Biochemist: The target is a peptidase C51 domain-containing protein from Candidatus Gottesmanbacteria: MKVENVDCVDSININPNRKPMVVTLIKLSTLYACPGFLQCVGFVQAGTALVNGSPLSIDQHAINYATKIPDGYAFIENFSGVNIKVDDLPIWDYDTYGHIAYVLNAYSNHVFQVAEANAPKDGYVGISFKTTDSPNFIGFLRRQ

The starting minibinder is: NLEELSEEEEEKRGVGNLMQLTVFFYRRAKERGKMSKEKEEEFKEIFREVYEMGKKYYPPEELEKYAKYMQ

A model of the two together, with the target as the first chain:
Amino acid sequence: MKVENVDCVDSININPNRKPMVVTLIKLSTLYACPGFLQCVGFVQAGTALVNGSPLSIDQHAINYATKIPDGYAFIENFSGVNIKVDDLPIWDYDTYGHIAYVLNAYSNHVFQVAEANAPKDGYVGISFKTTDSPNFIGFLRRQ
Amino acid sequence: NLEELSEEEEEKRGVGNLMQLTVFFYRRAKERGKMSKEKEEEFKEIFREVYEMGKKYYPPEELEKYAKYMQ
């Protein structure tokens, strides 16, 4: 089976306190072969560990971050009138698991850019433009 | 071969994303005061690897802006 890549094994349970975490975050952008091994939550945990010194809590599906809010975060609903900004963690309710990403830039009230894993393509780590107008966008986590 | 062309274009895009993300997270960690000596050395190693990957897909002119992150 040569659909994607054989280097996927380390991405399922990222320990954010290790050197492999930084290496994994960077190398995940080139691991297109690992649908299901590279998770959107693991990517965001690595990013938050780098930026904040502590990772977003683990052992949750992305959708659950909207209801089981990690210590030090608030969940801000899409219709709140609060604009998204750099470092926010937007959440989409696409399916049972949901999706979460890391905001790199905000361009307007409605348009922002994210880094993400497992979207739009399974096993893909990439940079995408998003809008708050997406029907599946439910809000974002903000650290405070 | 369409699969080979598609995968090479995706690899080029992935390497480009990797370069941009490495710079972003390095800068954010540094701005937040979370850049330890150990993390800085890890980032330098990653920048060197990414720079080498970038040589396959990008001309030296486009890679020059990343050289400073290696030392």

Structural biologist: Every structure and outcome here is computed rather than measured, so effects on binding are predictions.

Biochemist: The first design has alanine in place of Leu18 and methionine in place of Lys39. Leu18 packs against target Ile26, Ser29 and Thr30, while Lys39 grazes target Ala49 and Leu50. What happens?

Structural biologist: The modelled interface improves, and this becomes the template. Ala18 meets target Met21, and Met39 target Tyr32. Less bulk at 18 may let the helix settle, though either substitution could be responsible.

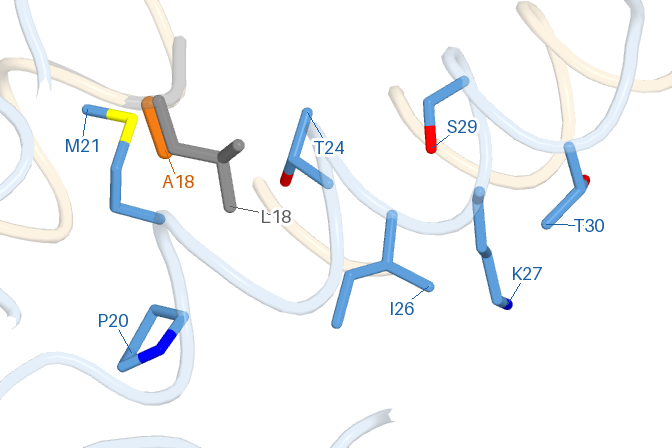
Alanine in place of Leu18 near target Met21, Ile26 and Thr30, with the old side chain gray, the new orange and the target blue. Only one of the repeated predictions is pictured each time, with dashes for its possible hydrogen bonds; the discussion ignores those that don't recur across predictions.

Biochemist: What about glutamate in place of Phe25 and tryptophan in place of Glu49? Phe25 contacts target Gly47, Leu50, Val51 and Tyr102; Glu49 pairs with target Lys27.

Structural biologist: The interface deteriorates sharply, with no reliable pose predicted. Burying a charge in that hydrophobic patch is probably costly, and tryptophan cannot keep the salt bridge.

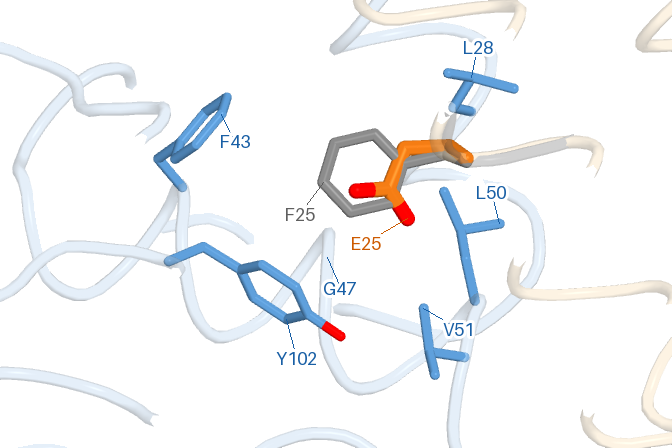
Glutamate in place of Phe25, overlaid on the earlier pose, near target Leu50, Val51 and Tyr102.

Biochemist: And glutamine in place of Asn17, with arginine in place of Phe43? Asn17 touches target Met21 and Ile127, and Phe43 target Leu28.

Structural biologist: The binder shifts and the modelled interface deteriorates. Gln17 keeps only target Ile127, and Arg43 finds no lasting partner, suggesting lost packing matters.

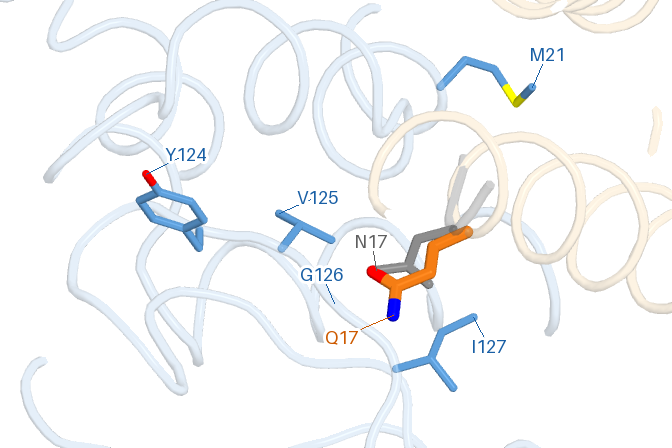
Glutamine in place of Asn17, near target Met21 and Ile127.

Biochemist: Take isoleucine in place of Gly14, aspartate in place of Asn17 and glutamine in place of Lys34. Gly14 brushes target Met21, Asn17 touches target Met21 and Ile127, and Lys34 target Asn52.

Structural biologist: These improve the modelled interface and are all carried forward. Asp17 hydrogen-bonds to target Tyr124 and the Ile127 backbone, and Gln34 to the backbone of target Gly53. Those bonds plausibly anchor both ends of the site; Ile14 has no steady contact.

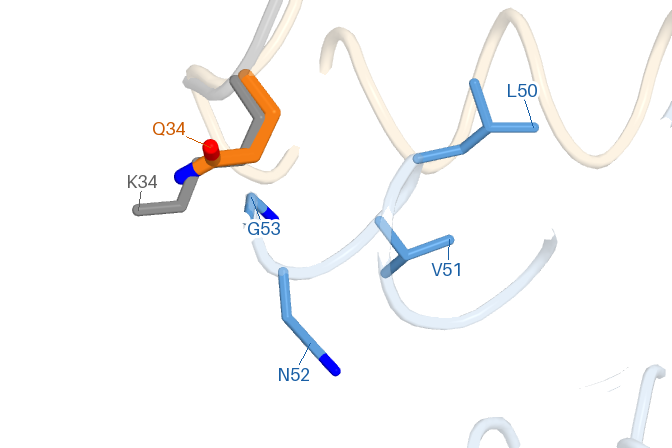
Glutamine in place of Lys34, near target Val51, Asn52 and Gly53.

Biochemist: How about methionine in place of Phe24, glutamine in place of Arg28 and tryptophan in place of Phe43? Phe24 lies against target Val86, Tyr102 and Leu104. Arg28 touches target Val51 and pairs with Asp87, while Phe43 skims target Leu50.

Structural biologist: A severe deterioration follows, leaving no dependable pose. Losing an aromatic ring's fit and a salt bridge together could explain it.

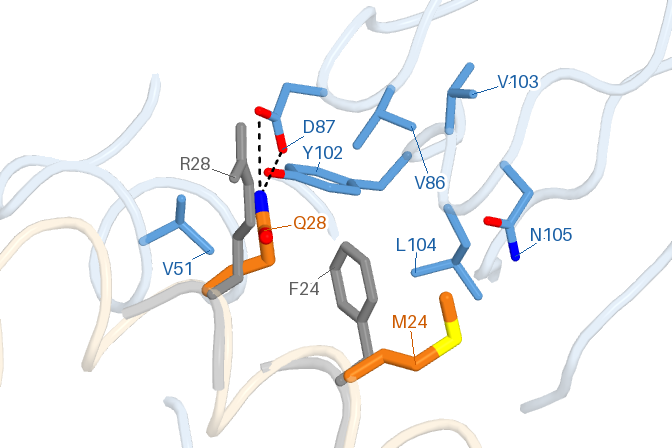
Methionine in place of Phe24 and glutamine in place of Arg28, near target Asp87, Tyr102 and Leu104.

Biochemist: Suppose methionine in place of Phe24 comes with asparagine in place of the hydrogen-bonding Asp17 and arginine in place of Glu42, which has no target partner.

Structural biologist: Again the interface deteriorates greatly, and the pose is uncertain. Earlier templates tolerate Asn17, so suspicion falls on the recurring loss of Phe24.

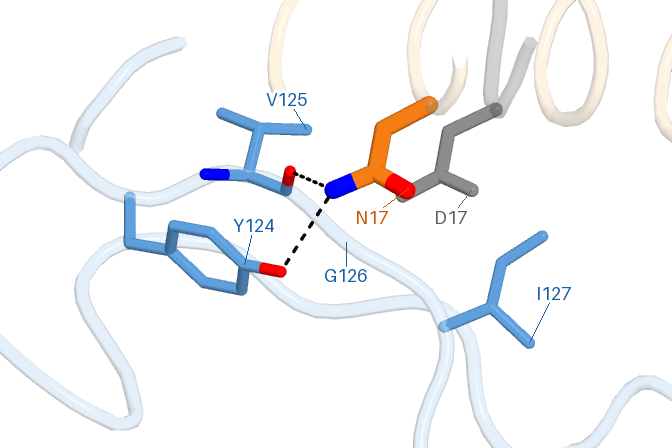
Asparagine in place of Asp17, near target Tyr124 and Ile127.

Biochemist: Next is glycine in place of Glu10, threonine in place of Asp17 and isoleucine in place of Val50. Glu10 grazes target Lys121, Asp17 makes its two hydrogen bonds, and Val50 has no steady contact.

Structural biologist: The modelled interface holds level, so the template stays. In a shifted pose, Thr17 loses the bonds but touches target Ile127, Ile50 reaches target Leu31, and binder Phe25 gains target Phe43. New packing may offset the lost bonds.

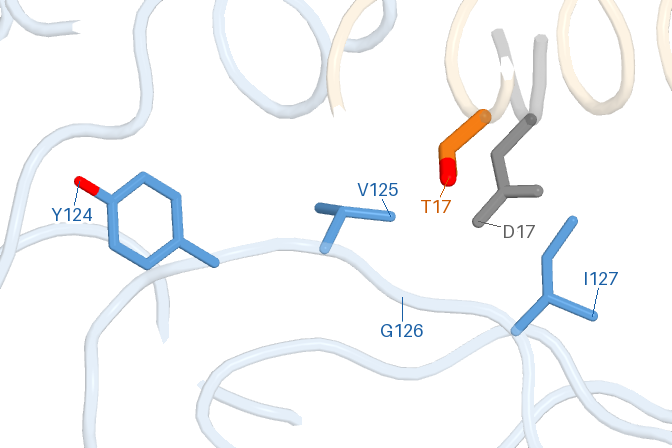
Threonine in place of Asp17, near target Tyr124 and Ile127.

Biochemist: What of proline in place of Glu7, leucine in place of Val50 and lysine in place of Met53? None of the old residues consistently touches the target.

Structural biologist: The modelled interface improves, making this the template. The pose shifts, but of the three only Lys53 even brushes the target, at Leu31. The contacts don't explain the gain.

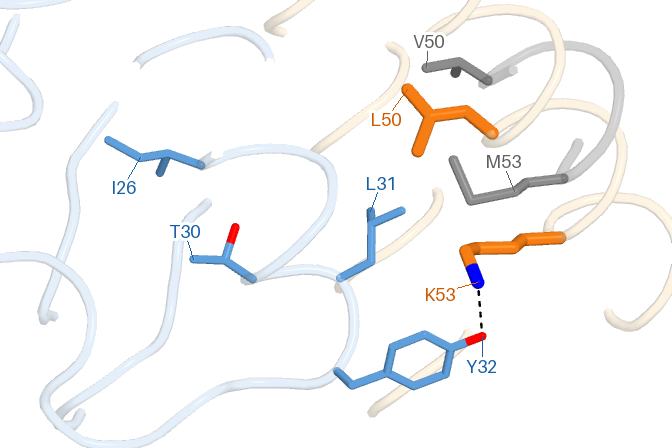
Lysine in place of Met53 and leucine in place of Val50, near target Thr30 and Leu31.

Biochemist: Consider methionine in place of Phe25, from the patch around target Val51 and Tyr102, and alanine in place of Glu49, now without a partner.

Structural biologist: Here the modelled interface deteriorates. Met25 retains only target Leu50, and binder Leu21 trades target Gly126 and Ile127 for Phe43. A flexible chain seemingly covers less than the ring.

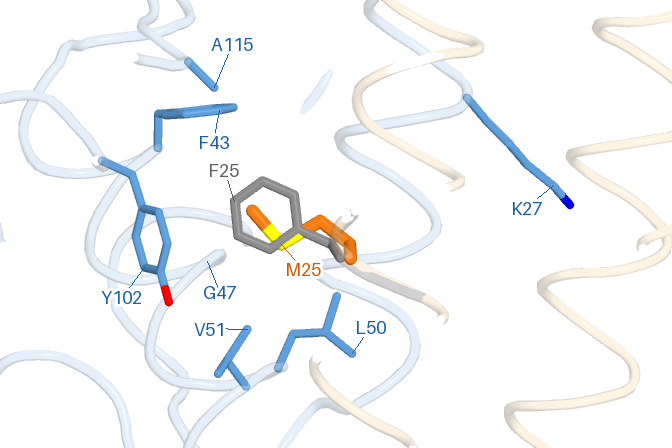
Methionine in place of Phe25, near target Gly47, Leu50, Val51 and Tyr102.

Biochemist: And histidine in place of Arg13, glutamate in place of Ile46 and aspartate in place of Leu50? Arg13 skims target Ile127; the others make no steady contact.

Structural biologist: They make the modelled interface deteriorate. Glu46 hydrogen-bonds to the backbone of target Val22, but the binder moves and its Glu10 loses a salt bridge to target Lys121. Charges at formerly hydrophobic positions may disturb how the helices pack.

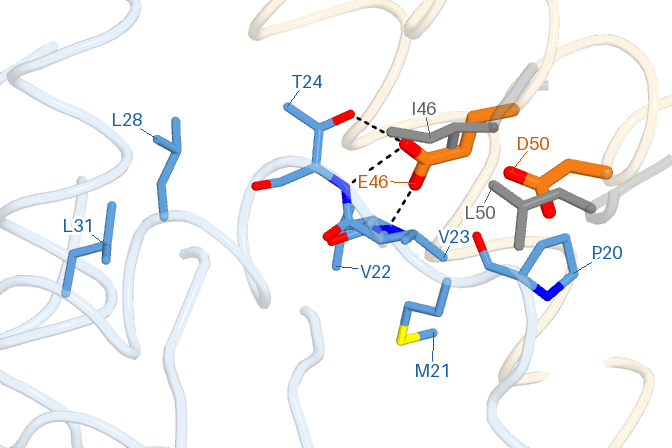
Glutamate in place of Ile46 and aspartate in place of Leu50, near target Val22 and Val23.

Biochemist: Now glycine in place of Ile14, alanine in place of Gln20 and isoleucine in place of Leu21. Ile14 currently touches target Tyr124, Gln20 target Ile127, and Leu21 target Ala115, Gly126 and Ile127.

Structural biologist: Little changes in the modelled interface, and the template stands. Ile21 preserves leucine's contacts, while Gly14 loses touch and Ala20 nearly does, so those two positions look dispensable.

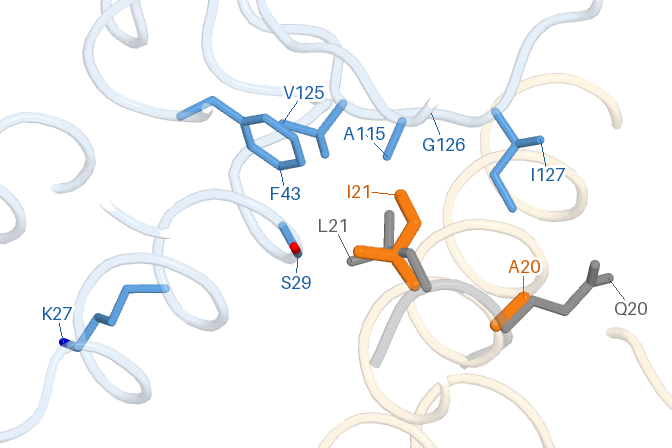
Isoleucine in place of Leu21 and alanine in place of Gln20, near target Ala115 and Ile127.

Biochemist: What about tyrosine in place of Arg13, leucine in place of Phe24 and leucine in place of Ala29? Arg13 brushes target Ile127, Phe24 lies against target Val86, Tyr102 and Leu104, and Ala29 skims target Leu50 and Val51.

Structural biologist: The deterioration is large, with no trustworthy pose. Leucine may underfill the space at 24, crowd 29, or both.

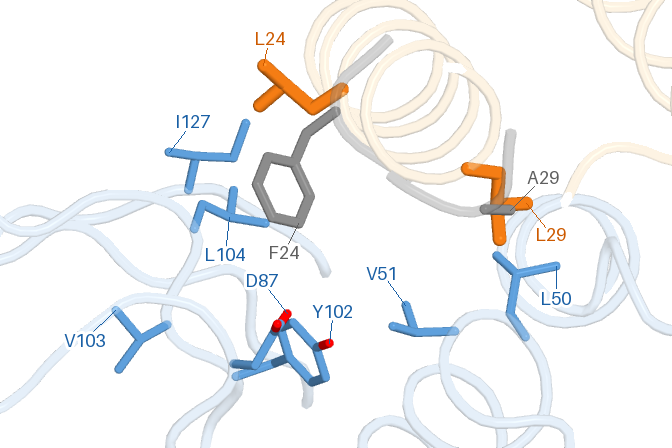
Leucine in place of both Phe24 and Ala29, near target Leu50, Val51, Tyr102 and Leu104.

Biochemist: How does leucine in place of Phe25 fare, with glutamine in place of the unpaired Glu49? That again alters the contact around target Val51 and Tyr102.

Structural biologist: The modelled interface deteriorates. Like methionine, Leu25 keeps only target Leu50, and binder Leu21 leaves target Gly126 and Ile127. Hydrophobicity alone appears insufficient here.

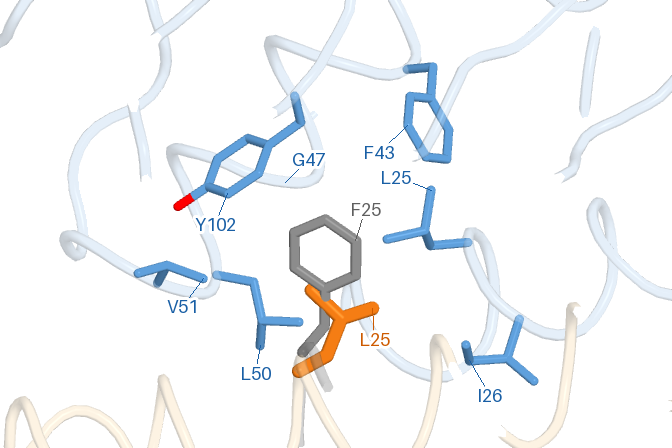
Leucine in place of Phe25, near target Leu50, Val51 and Tyr102.

Biochemist: Take glutamate in place of Asp17 and methionine in place of Lys53. Asp17 touches target Gly126 and bonds to the Ile127 backbone; Lys53 grazes target Leu31.

Structural biologist: This pair brings a deterioration. Glu17 keeps the bond, but the pose shifts and the binder loses contacts with target Lys121, Tyr124 and Gly126. The longer side chain may displace the helix, though Met53 could contribute.

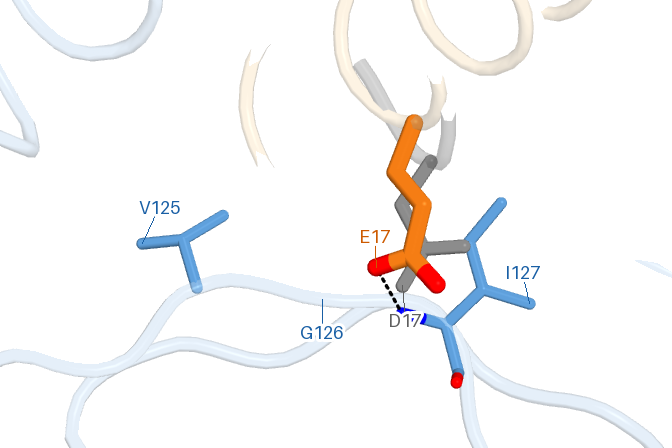
Glutamate in place of Asp17, near target Gly126 and Ile127.

Biochemist: And asparagine in place of Arg13, isoleucine in place of Leu50 and glycine in place of Lys53? Arg13 and Lys53 brush target Ile127 and Leu31 respectively, and Leu50 has no steady contact.

Structural biologist: The modelled interface deteriorates as the binder shifts. Ile50 and Gly53 merely skim target Thr24 and Pro20, while binder Leu21 loses target Ala115. Glycine may loosen the second helix.

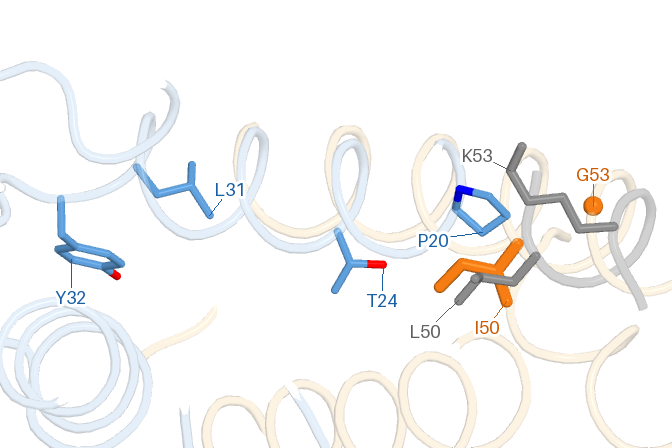
Isoleucine in place of Leu50 and glycine in place of Lys53, near target Pro20, Thr24 and Leu31.

Biochemist: What about leucine in place of Ala29, beside target Leu50 and Val51, with asparagine in place of Tyr57, which has no target partner?

Structural biologist: The modelled interface deteriorates markedly. Leu29 gains no packing, the pose moves, and binder Arg32 loses its salt bridge to target Asp87. Both designs with Leu29 fare badly, hinting at limited room.

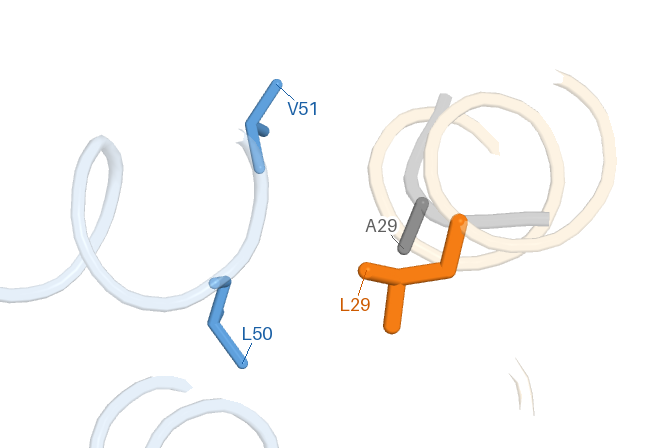
Leucine in place of Ala29, near target Leu50 and Val51.

Biochemist: Consider methionine in place of Gln20, histidine in place of Ile46 and tryptophan in place of Tyr57. Only Gln20 steadily touches the target, at Ile127.

Structural biologist: The result is essentially unchanged, so none is kept. Met20 holds that contact, and His46 meets target Lys27 and Leu31 and hydrogen-bonds to Thr30. Extra contacts on this flank apparently add little.

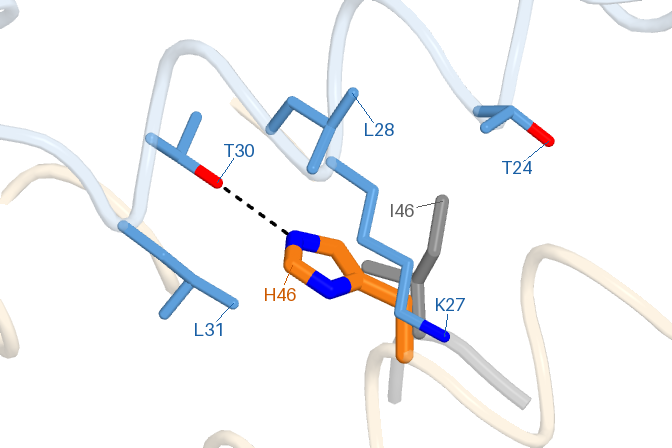
Histidine in place of Ile46, near target Lys27, Thr30 and Leu31.

Biochemist: And phenylalanine in place of Leu2, glutamine in place of Arg27 and methionine in place of Gln34? Leu2 touches target Pro120 and Tyr124, Arg27 has no partner, and Gln34 bonds to the backbone of target Gly53.

Structural biologist: The modelled interface stays about the same. Phe2 adds target Lys121, while Met34 keeps its packing without the hydrogen bond, so gains and losses may cancel.

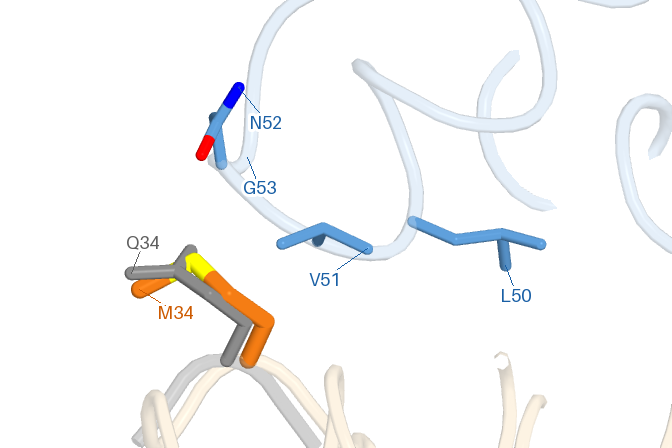
Methionine in place of Gln34, near target Asn52 and Gly53.

Biochemist: Which design comes out best?

Structural biologist: The template carrying Pro7, Ile14, Asp17, Ala18, Gln34, Met39, Leu50 and Lys53. Its modelled interface is confident and greatly improved over the start: NLEELSPEEEEKRIVGDAMQLTVFFYRRAKERGQMSKEMEEEFKEIFRELYEKGKKYYPPEELEKYAKYMQ

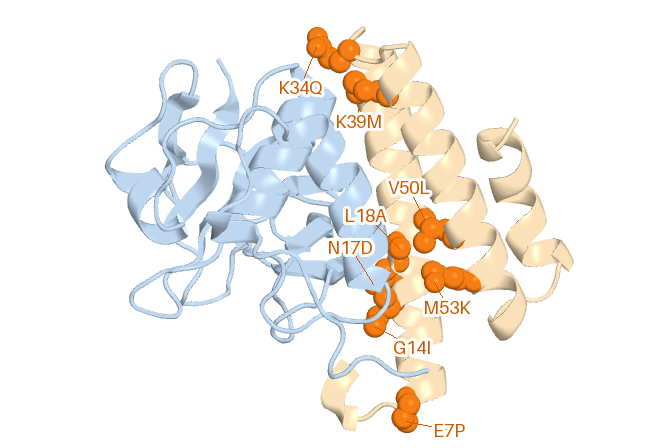
The final complex, with the target pale blue, the binder pale orange and side chains differing from the start as orange spheres.

Biochemist: So what does this target want?

Structural biologist: The predictions favor a first helix with two aromatic rings: Phe24 against target Val86, Tyr102 and Leu104, and Phe25 across target Gly47, Leu50, Val51 and Tyr102. Beside them, leucine or isoleucine at 21 covers target Ala115 and Ile127.

Polar contacts surround this core. Binder Arg28 and Arg32 pair with target Asp87, and binder Glu10 with target Lys121. Binder Asp17 and Gln34 bond to the target's backbone, though both can be replaced in some combinations.

The predictions argue against losing either ring, adding bulk at 29, lengthening residue 17, or putting charges at binder positions 43, 46 and 50. Since substitutions always come in groups, each of these preferences remains an inference.